The starting design is a nanobody directed at an ABM domain-containing protein from Erysipelotrichales.

Target sequence: MYIVLVKNKVNQSKKTEYMRDSQLFAEEMKEVAGCKDTYVLTSADYEDVIVNVEVWESKYVYEQYDGHVFLKYKEKLKSNFISNTIETYTL

Starting nanobody: QVQLQESGGGLVQPGGSLRLSCAASGSISSLEIMGWYRQAPGKQRELVAAISRRGATAYADSVKGRFTISRDNAKNTVYLQMNSLKPEDTAVYYCTAQEFKLLSDYWGQGTQVTVSS

Here is the predicted structure of the unmutated complex.
């Protein structure tokens, strides 16, 4: 399995709106072929951090994904976030 | 560093067409998404169209059916074919590029599109 973890720093005043849109994004991502599961996590330590987790069958399957769900949601998500980083893991 | 250079803007009559081009240069191997935003005077920038490296597209509702985004990955160039232009399409059009799900967009300098009789 291949795990993609996106750590998002968000405007704290916009966190509720960001969480709503991130949950919708994550739900639609579960329907993408080869995306096995998704999670939207709130940081236990930082109020302005929300983490999106995607669990993929493999790195190859992730790399074949055309990005259509992200394109659908990117404007809503970008309006409320400050910055992000990506980490990837194998299981 | 990525540089984006727009071309193809200009003055056109309502109902006319223009084709915008944007060539990317520099460290371009990670650019997954290219697209176009526009900003009319006194308004915020808005997404017009975006395209992924693998061909997925998104359009603003106001341009669906009239504008077509396309991409030539071998030339690192994105195009916007704008048909049936209306006065409300008048704006500065900016080319953008980004890494998939990452921190920031790269932006071009913009090209003016004016739709007027």
């Amino acid at each position: 399995m291949y795990i993609v973890l996106v750590k998002n720093k968000v405007n704290q005043s916009k966190k509720t709106e960001y969480m709503r849109d991130s949950q919708l994004f994550a739900e639609e991502m579960k329907e993408v072929a080869g995306c096995k599961d998704t999670y939207v996590l709130t940081s236990a330590d930082y109020e302005d951090v929300i983490v999106n987790v995607e669990v993929w069958e493999s790195k190859y399957v992730y790399e074949q994904y055309d990005g259509h769900v992200f394109l659908k949601y990117k404007e809503k998500l970008k309006s409320n976030f400050i910055s992000n980083t990506i980490e990837t893991y194998t299981l | 560093q990525v540089q984006l250079q727009e071309s193809g803007g200009g003055l056109v009559q309502p109902g006319g067409s223009l084709r915008l081009s944007c060539a990317a240069s520099g460290s371009i191997s990670s650019l997954e998404i290219m697209g176009w935003y526009r900003q009319a005077p006194g308004k915020q920038r808005e997404l017009v169209a975006a395209i992924s490296r693998r061909g997925a597209t998104a359009y603003a509702d106001s341009v669906k059916g009239r504008f077509t985004i396309s991409r030539d990955n071998a030339k690192n160039t994105v195009y916007l074919q704008m048909n049936s232009l209306k006065p409300e399409d008048t704006a500065v059009y900016y080319c953008t590029a980004q890494e998939f799900k990452l921190l920031s967009d790269y932006w071009g300098q913009g090209t003016q599109v004016t739709v007027s009789s």

Residues are numbered sequentially along each chain, not by an antibody scheme. The nanobody's CDR2 lies against the target loop around D66, while I33 of CDR1 and framework residues Y37 and L47 meet the helical stretch from target F70 to E75. CDR3 reaches the strands carrying target V6, E54, N84 and I86. All structures and outcomes here are computed, and none has been confirmed by experiment. Every substitution is made in the nanobody, on the running best.

The first step, A56→G + A58→G + D105→N, gives a large predicted loss. In CDR2, A56 rests on target D66 and H68, and A58 grazes target L71; in CDR3, D105 forms a salt bridge with target K78. The variant gives up methyl groups and a charge together and cannot be placed reliably, so no single substitution can be blamed.

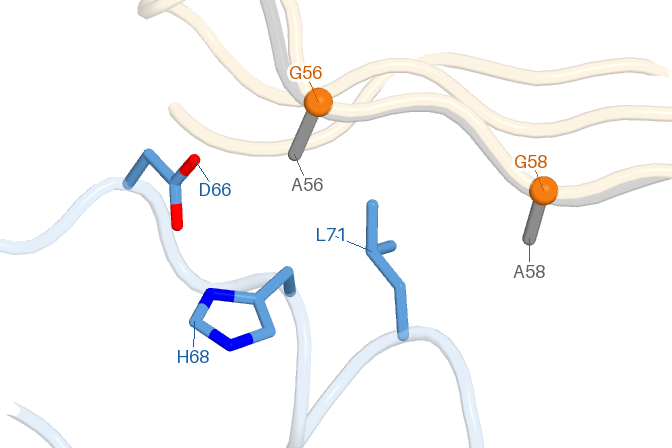
A56→G and A58→G are laid onto the earlier pose near target D66, H68 and L71, with old side chains gray, new ones orange and target residues blue. Here and below, any dashes link polar atoms that lie close in one sampled model; a bond that most other predictions lack is treated as absent in the text.

A56→H + Q98→K + L102→S ranks far lower, with no dependable pose. Histidine may crowd target D66 and H68, lysine brings a positive charge near target K74, and serine removes a hydrophobic contact with target I86. Any of these could be responsible.

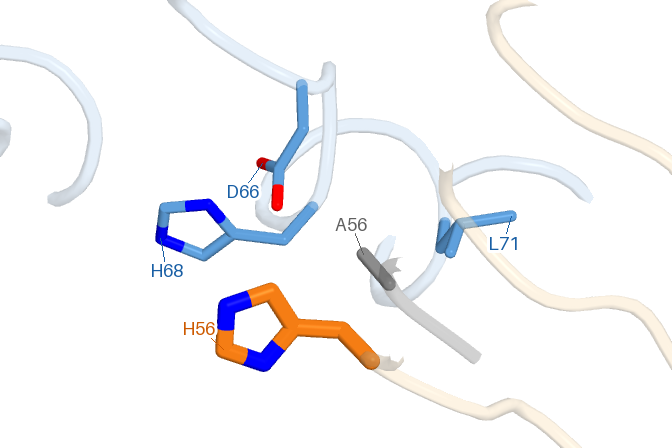
A56→H is shown with target D66, H68 and L71.

S52→F is predicted to weaken binding sharply. The small hydroxyl of S52 in CDR2 hydrogen-bonds to the backbone of target D66. Phenylalanine cannot make that bond and is probably too large for the site, although the complex is too uncertain to show it.

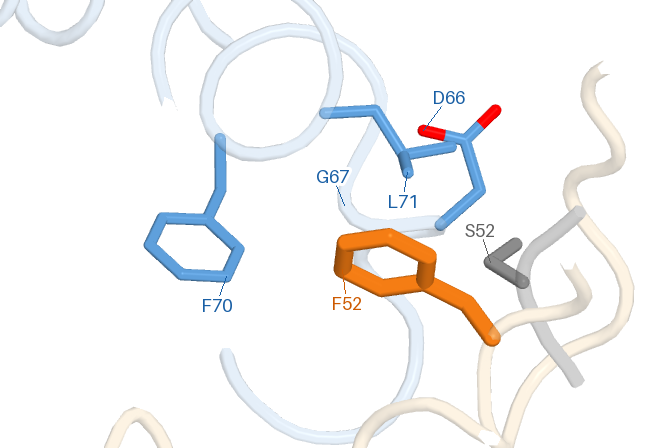
S52→F is shown with target D66, G67, F70 and L71.

L102→V leaves the ranking about level. Either side chain at this CDR3 position touches target I86, and nanobody Q98 now settles against target K74. A shorter hydrophobic group seems sufficient, but L102 stays.

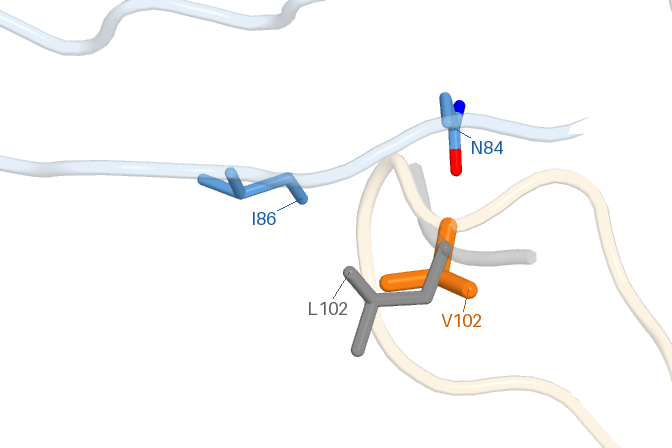
L102→V is shown with target N84 and I86.

With F100→I + L103→H + D105→Y, the predicted loss is large and the placement unresolved. These CDR3 substitutions replace a ring lying on target Y62, Y65, G67 and F70, alter the residue whose backbone bonds to target N84, and remove the charge paired with target K78. Their effects cannot be separated.

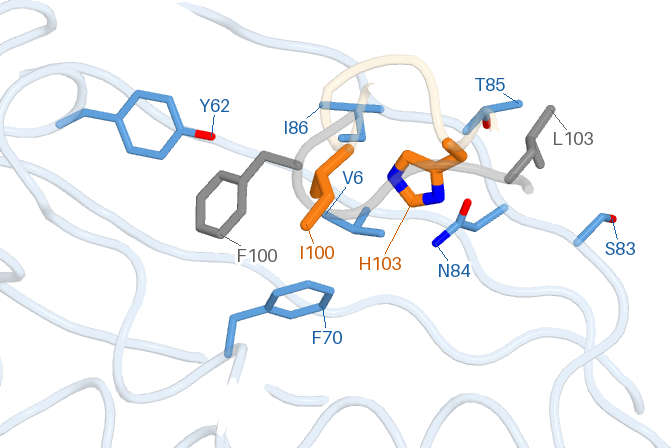
L103→H and F100→I are laid onto the earlier pose near target V6, Y62, F70 and S83 to I86.

A50→R also ranks far lower. A50, in CDR2, only brushes target L71 and K74, but light contact need not mean spare room. No trustworthy pose emerges; plausibly the long, positive arginine crowds the helix or is repelled by K74.

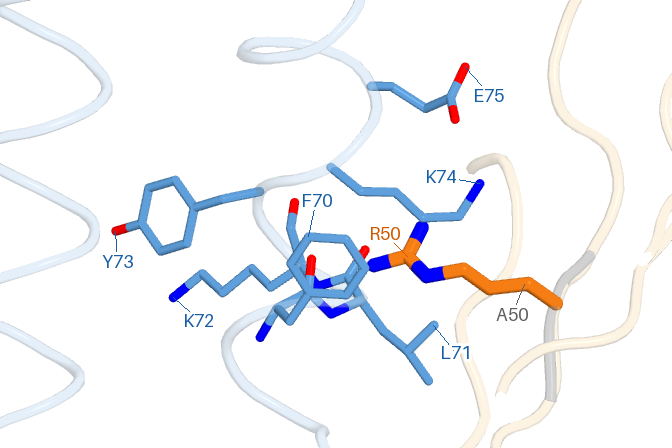
A50→R is laid onto the earlier pose beside target F70 to E75.

A56→V brings a large predicted loss and leaves the binding mode undefined. Alanine fits against target D66 and H68, and valine's branch may be more than that space admits. This time the loss belongs to position 56 alone.

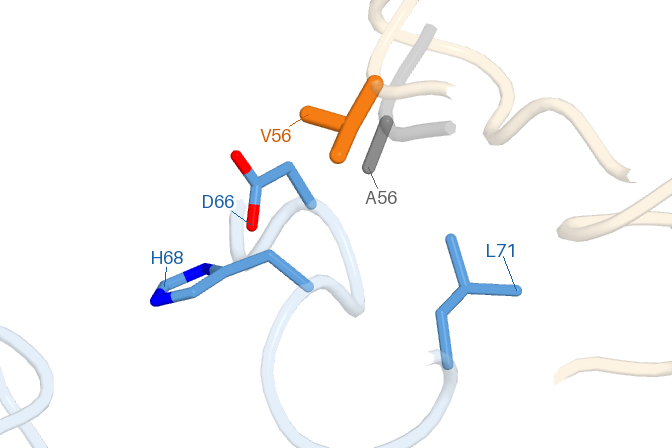
A56→V is shown with target D66, H68 and L71.

I33→L is predicted to weaken binding greatly. I33 lies on target F70 and L71, and leucine has the same size and similar hydrophobicity but branches farther from the backbone. Shape may therefore matter here, though without a reliable pose the contacts offer no explanation.

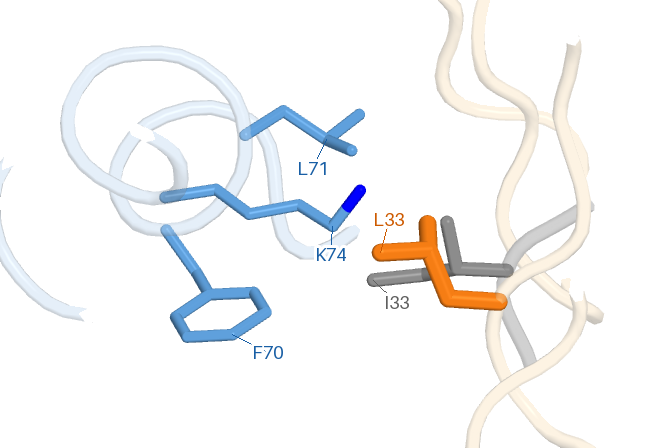
I33→L is shown with target F70, L71 and K74.

R54→I ranks lower. In CDR2, isoleucine keeps arginine's packing against target Q64 and D66 but loses its hydrogen bonds to Q64 and the backbone of target E63. This polar, acidic patch appears to reward hydrogen-bond donors over packing alone.

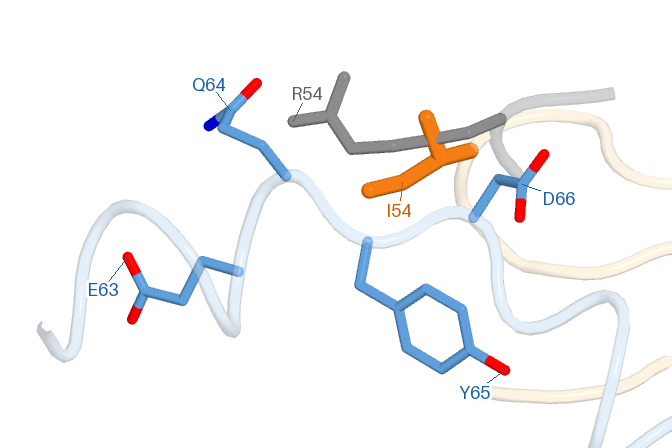
R54→I is shown with target E63, Q64, Y65 and D66.

For S52→R + R54→A + D105→Y, the result is a large predicted loss with no settled arrangement. The serine that bonds to target D66, the arginine that bonds to E63 and Q64, and the aspartate paired with K78 all go at once, so their shares are unknown.

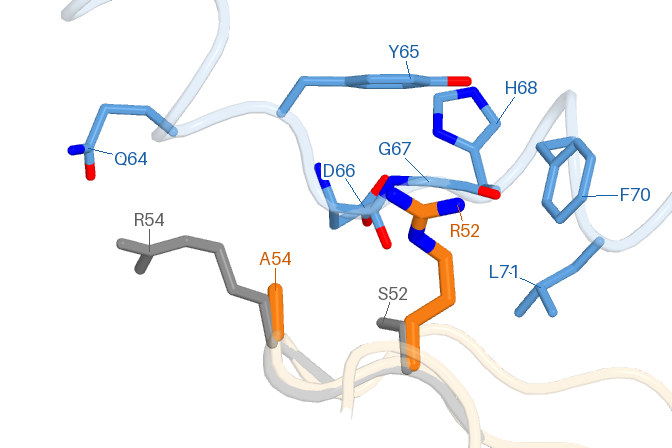
R54→A and S52→R are laid onto the earlier pose near target Q64 to H68, F70 and L71.

L103→Y makes no appreciable difference to the ranking. Tyrosine keeps the backbone hydrogen bond to target N84 and adds packing against F70, K78, F81 and N84. The added contact does not translate into a predicted gain, and L103 is retained.

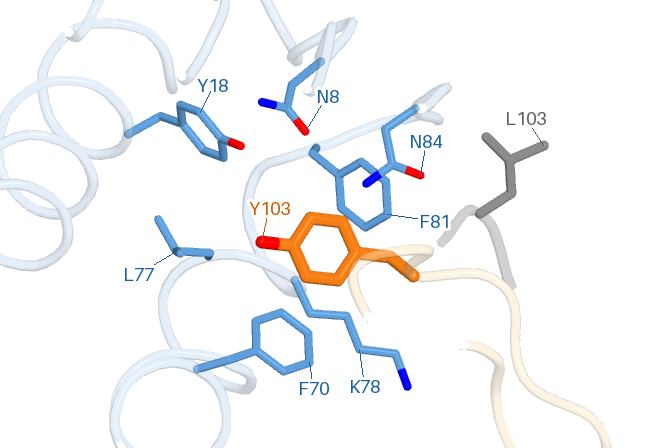
L103→Y is shown with target N8, Y18, F70, L77, K78, F81 and N84.

K101→Y gives a large predicted gain and becomes the running best. In CDR3, lysine touches target V6 and I86 and forms a salt bridge with target E54. Tyrosine exchanges that bridge for a hydrogen bond, keeps the backbone bond to N84, and extends the packing to target V4, F25, E54, Y62 and F70. The ring probably fills a largely hydrophobic pocket while still giving E54 a polar partner.

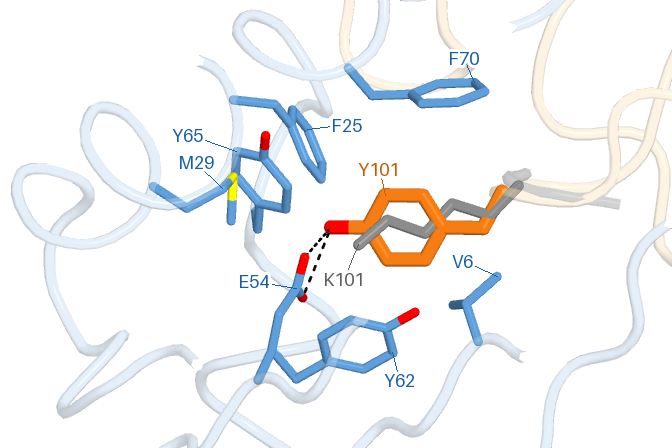
K101→Y is shown with target V6, F25, M29, E54, Y62, Y65 and F70.

F100→L ranks higher and is carried forward. Leucine still contacts target Y62, Y65 and F70 but no longer touches G67. The smaller side chain may fit more easily beside the new Y101, although the contacts alone do not explain the gain.

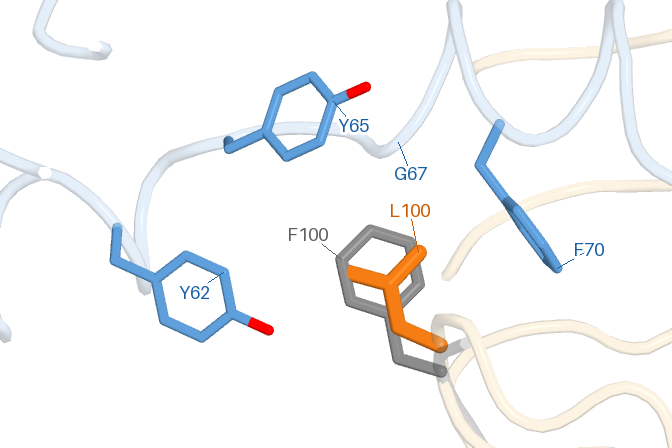
F100→L is shown with target Y62, Y65, G67 and F70.

E32→D + A58→V + Q98→S is predicted to strengthen binding, and all three are kept. In CDR1, D32 gives up glutamate's faint contact with target D66. V58 packs on target L71, as A58 does by this stage, and S98 turns a glancing contact with target K74 into a hydrogen bond. Nanobody D105 gains a salt bridge to K74, while Y37 loses its bond to that lysine and L100 loses contact with target Y62. The rearrangement around K74 may help, but the credit belongs to the set.

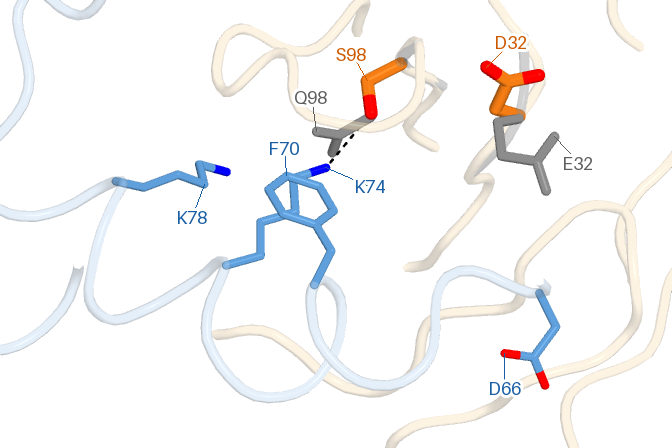
Q98→S and E32→D are shown with target D66, F70, K74 and K78.

S98→D produces a predicted loss, so serine stays. An acid near target K74 might be expected to form a salt bridge, yet aspartate hardly reaches the lysine and the hydrogen bond disappears. Geometry seems to matter more than charge, perhaps because nanobody D105 already pairs with K74.

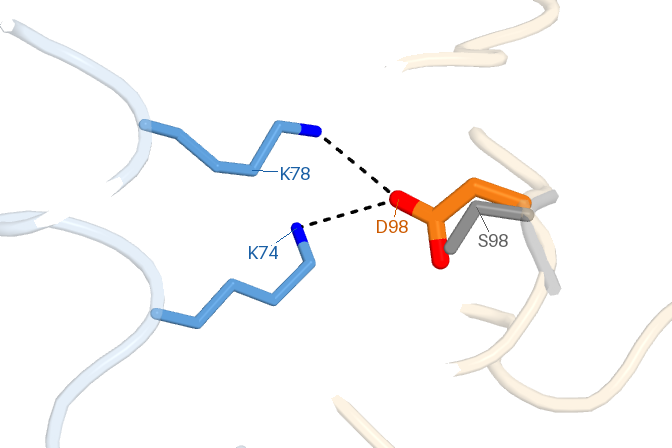
S98→D is shown with target K74 and K78.

Y101→W ranks about the same, and tyrosine remains. Tryptophan fills much the same pocket, reaching target M29 but leaving V4, and hydrogen-bonds to target Y62 in place of E54. Nanobody L100 also loses contact with target Y65. These exchanges appear to cancel.

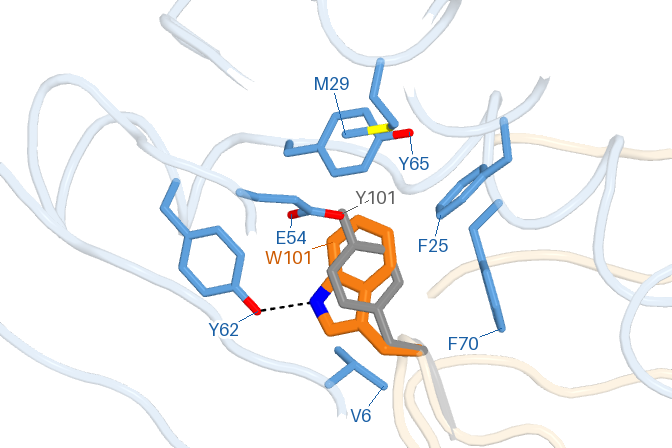
Y101→W is shown with target V6, F25, M29, E54, Y62, Y65 and F70.

The overall best design carries E32→D + A58→V + Q98→S + F100→L + K101→Y. It ranks far higher than the start, and its interface is predicted with confidence.

Final nanobody: QVQLQESGGGLVQPGGSLRLSCAASGSISSLDIMGWYRQAPGKQRELVAAISRRGATVYADSVKGRFTISRDNAKNTVYLQMNSLKPEDTAVYYCTASELYLLSDYWGQGTQVTVSS

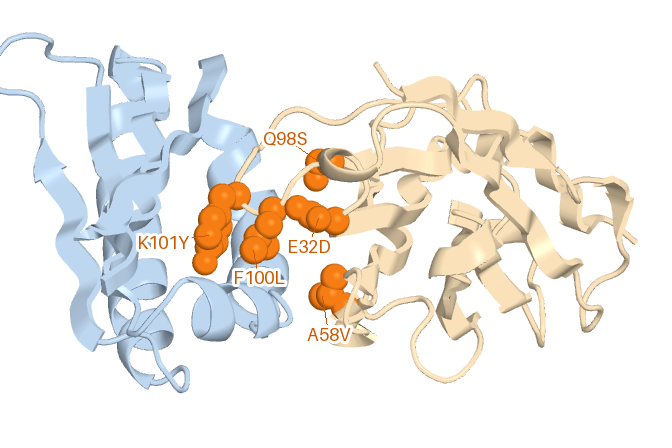
The final complex is shown with the target pale blue, the nanobody pale orange and side chains that differ from the start as orange spheres.

For this target, the predictions favor a large aromatic residue with a hydrogen-bond donor at nanobody position 101, filling the pocket lined by target V6, F25, E54, Y62, F70 and I86. Beside it, they prefer leucine to phenylalanine at 100, accept leucine or valine at 102, and accept leucine or tyrosine at 103, with the backbones of 101 and 103 bonded to target N84. Target K74 and K78 are served by serine at 98 and aspartate at 105, though the latter is never varied alone.

Against the target's D66 loop and neighboring helix, the predictions favor keeping nanobody I33, small residues at 50 and 56, and the hydrogen bonds of S52 and R54. They disfavor added bulk at 50, 52 or 56, leucine at 33, a purely hydrophobic side chain at 54 and aspartate at 98.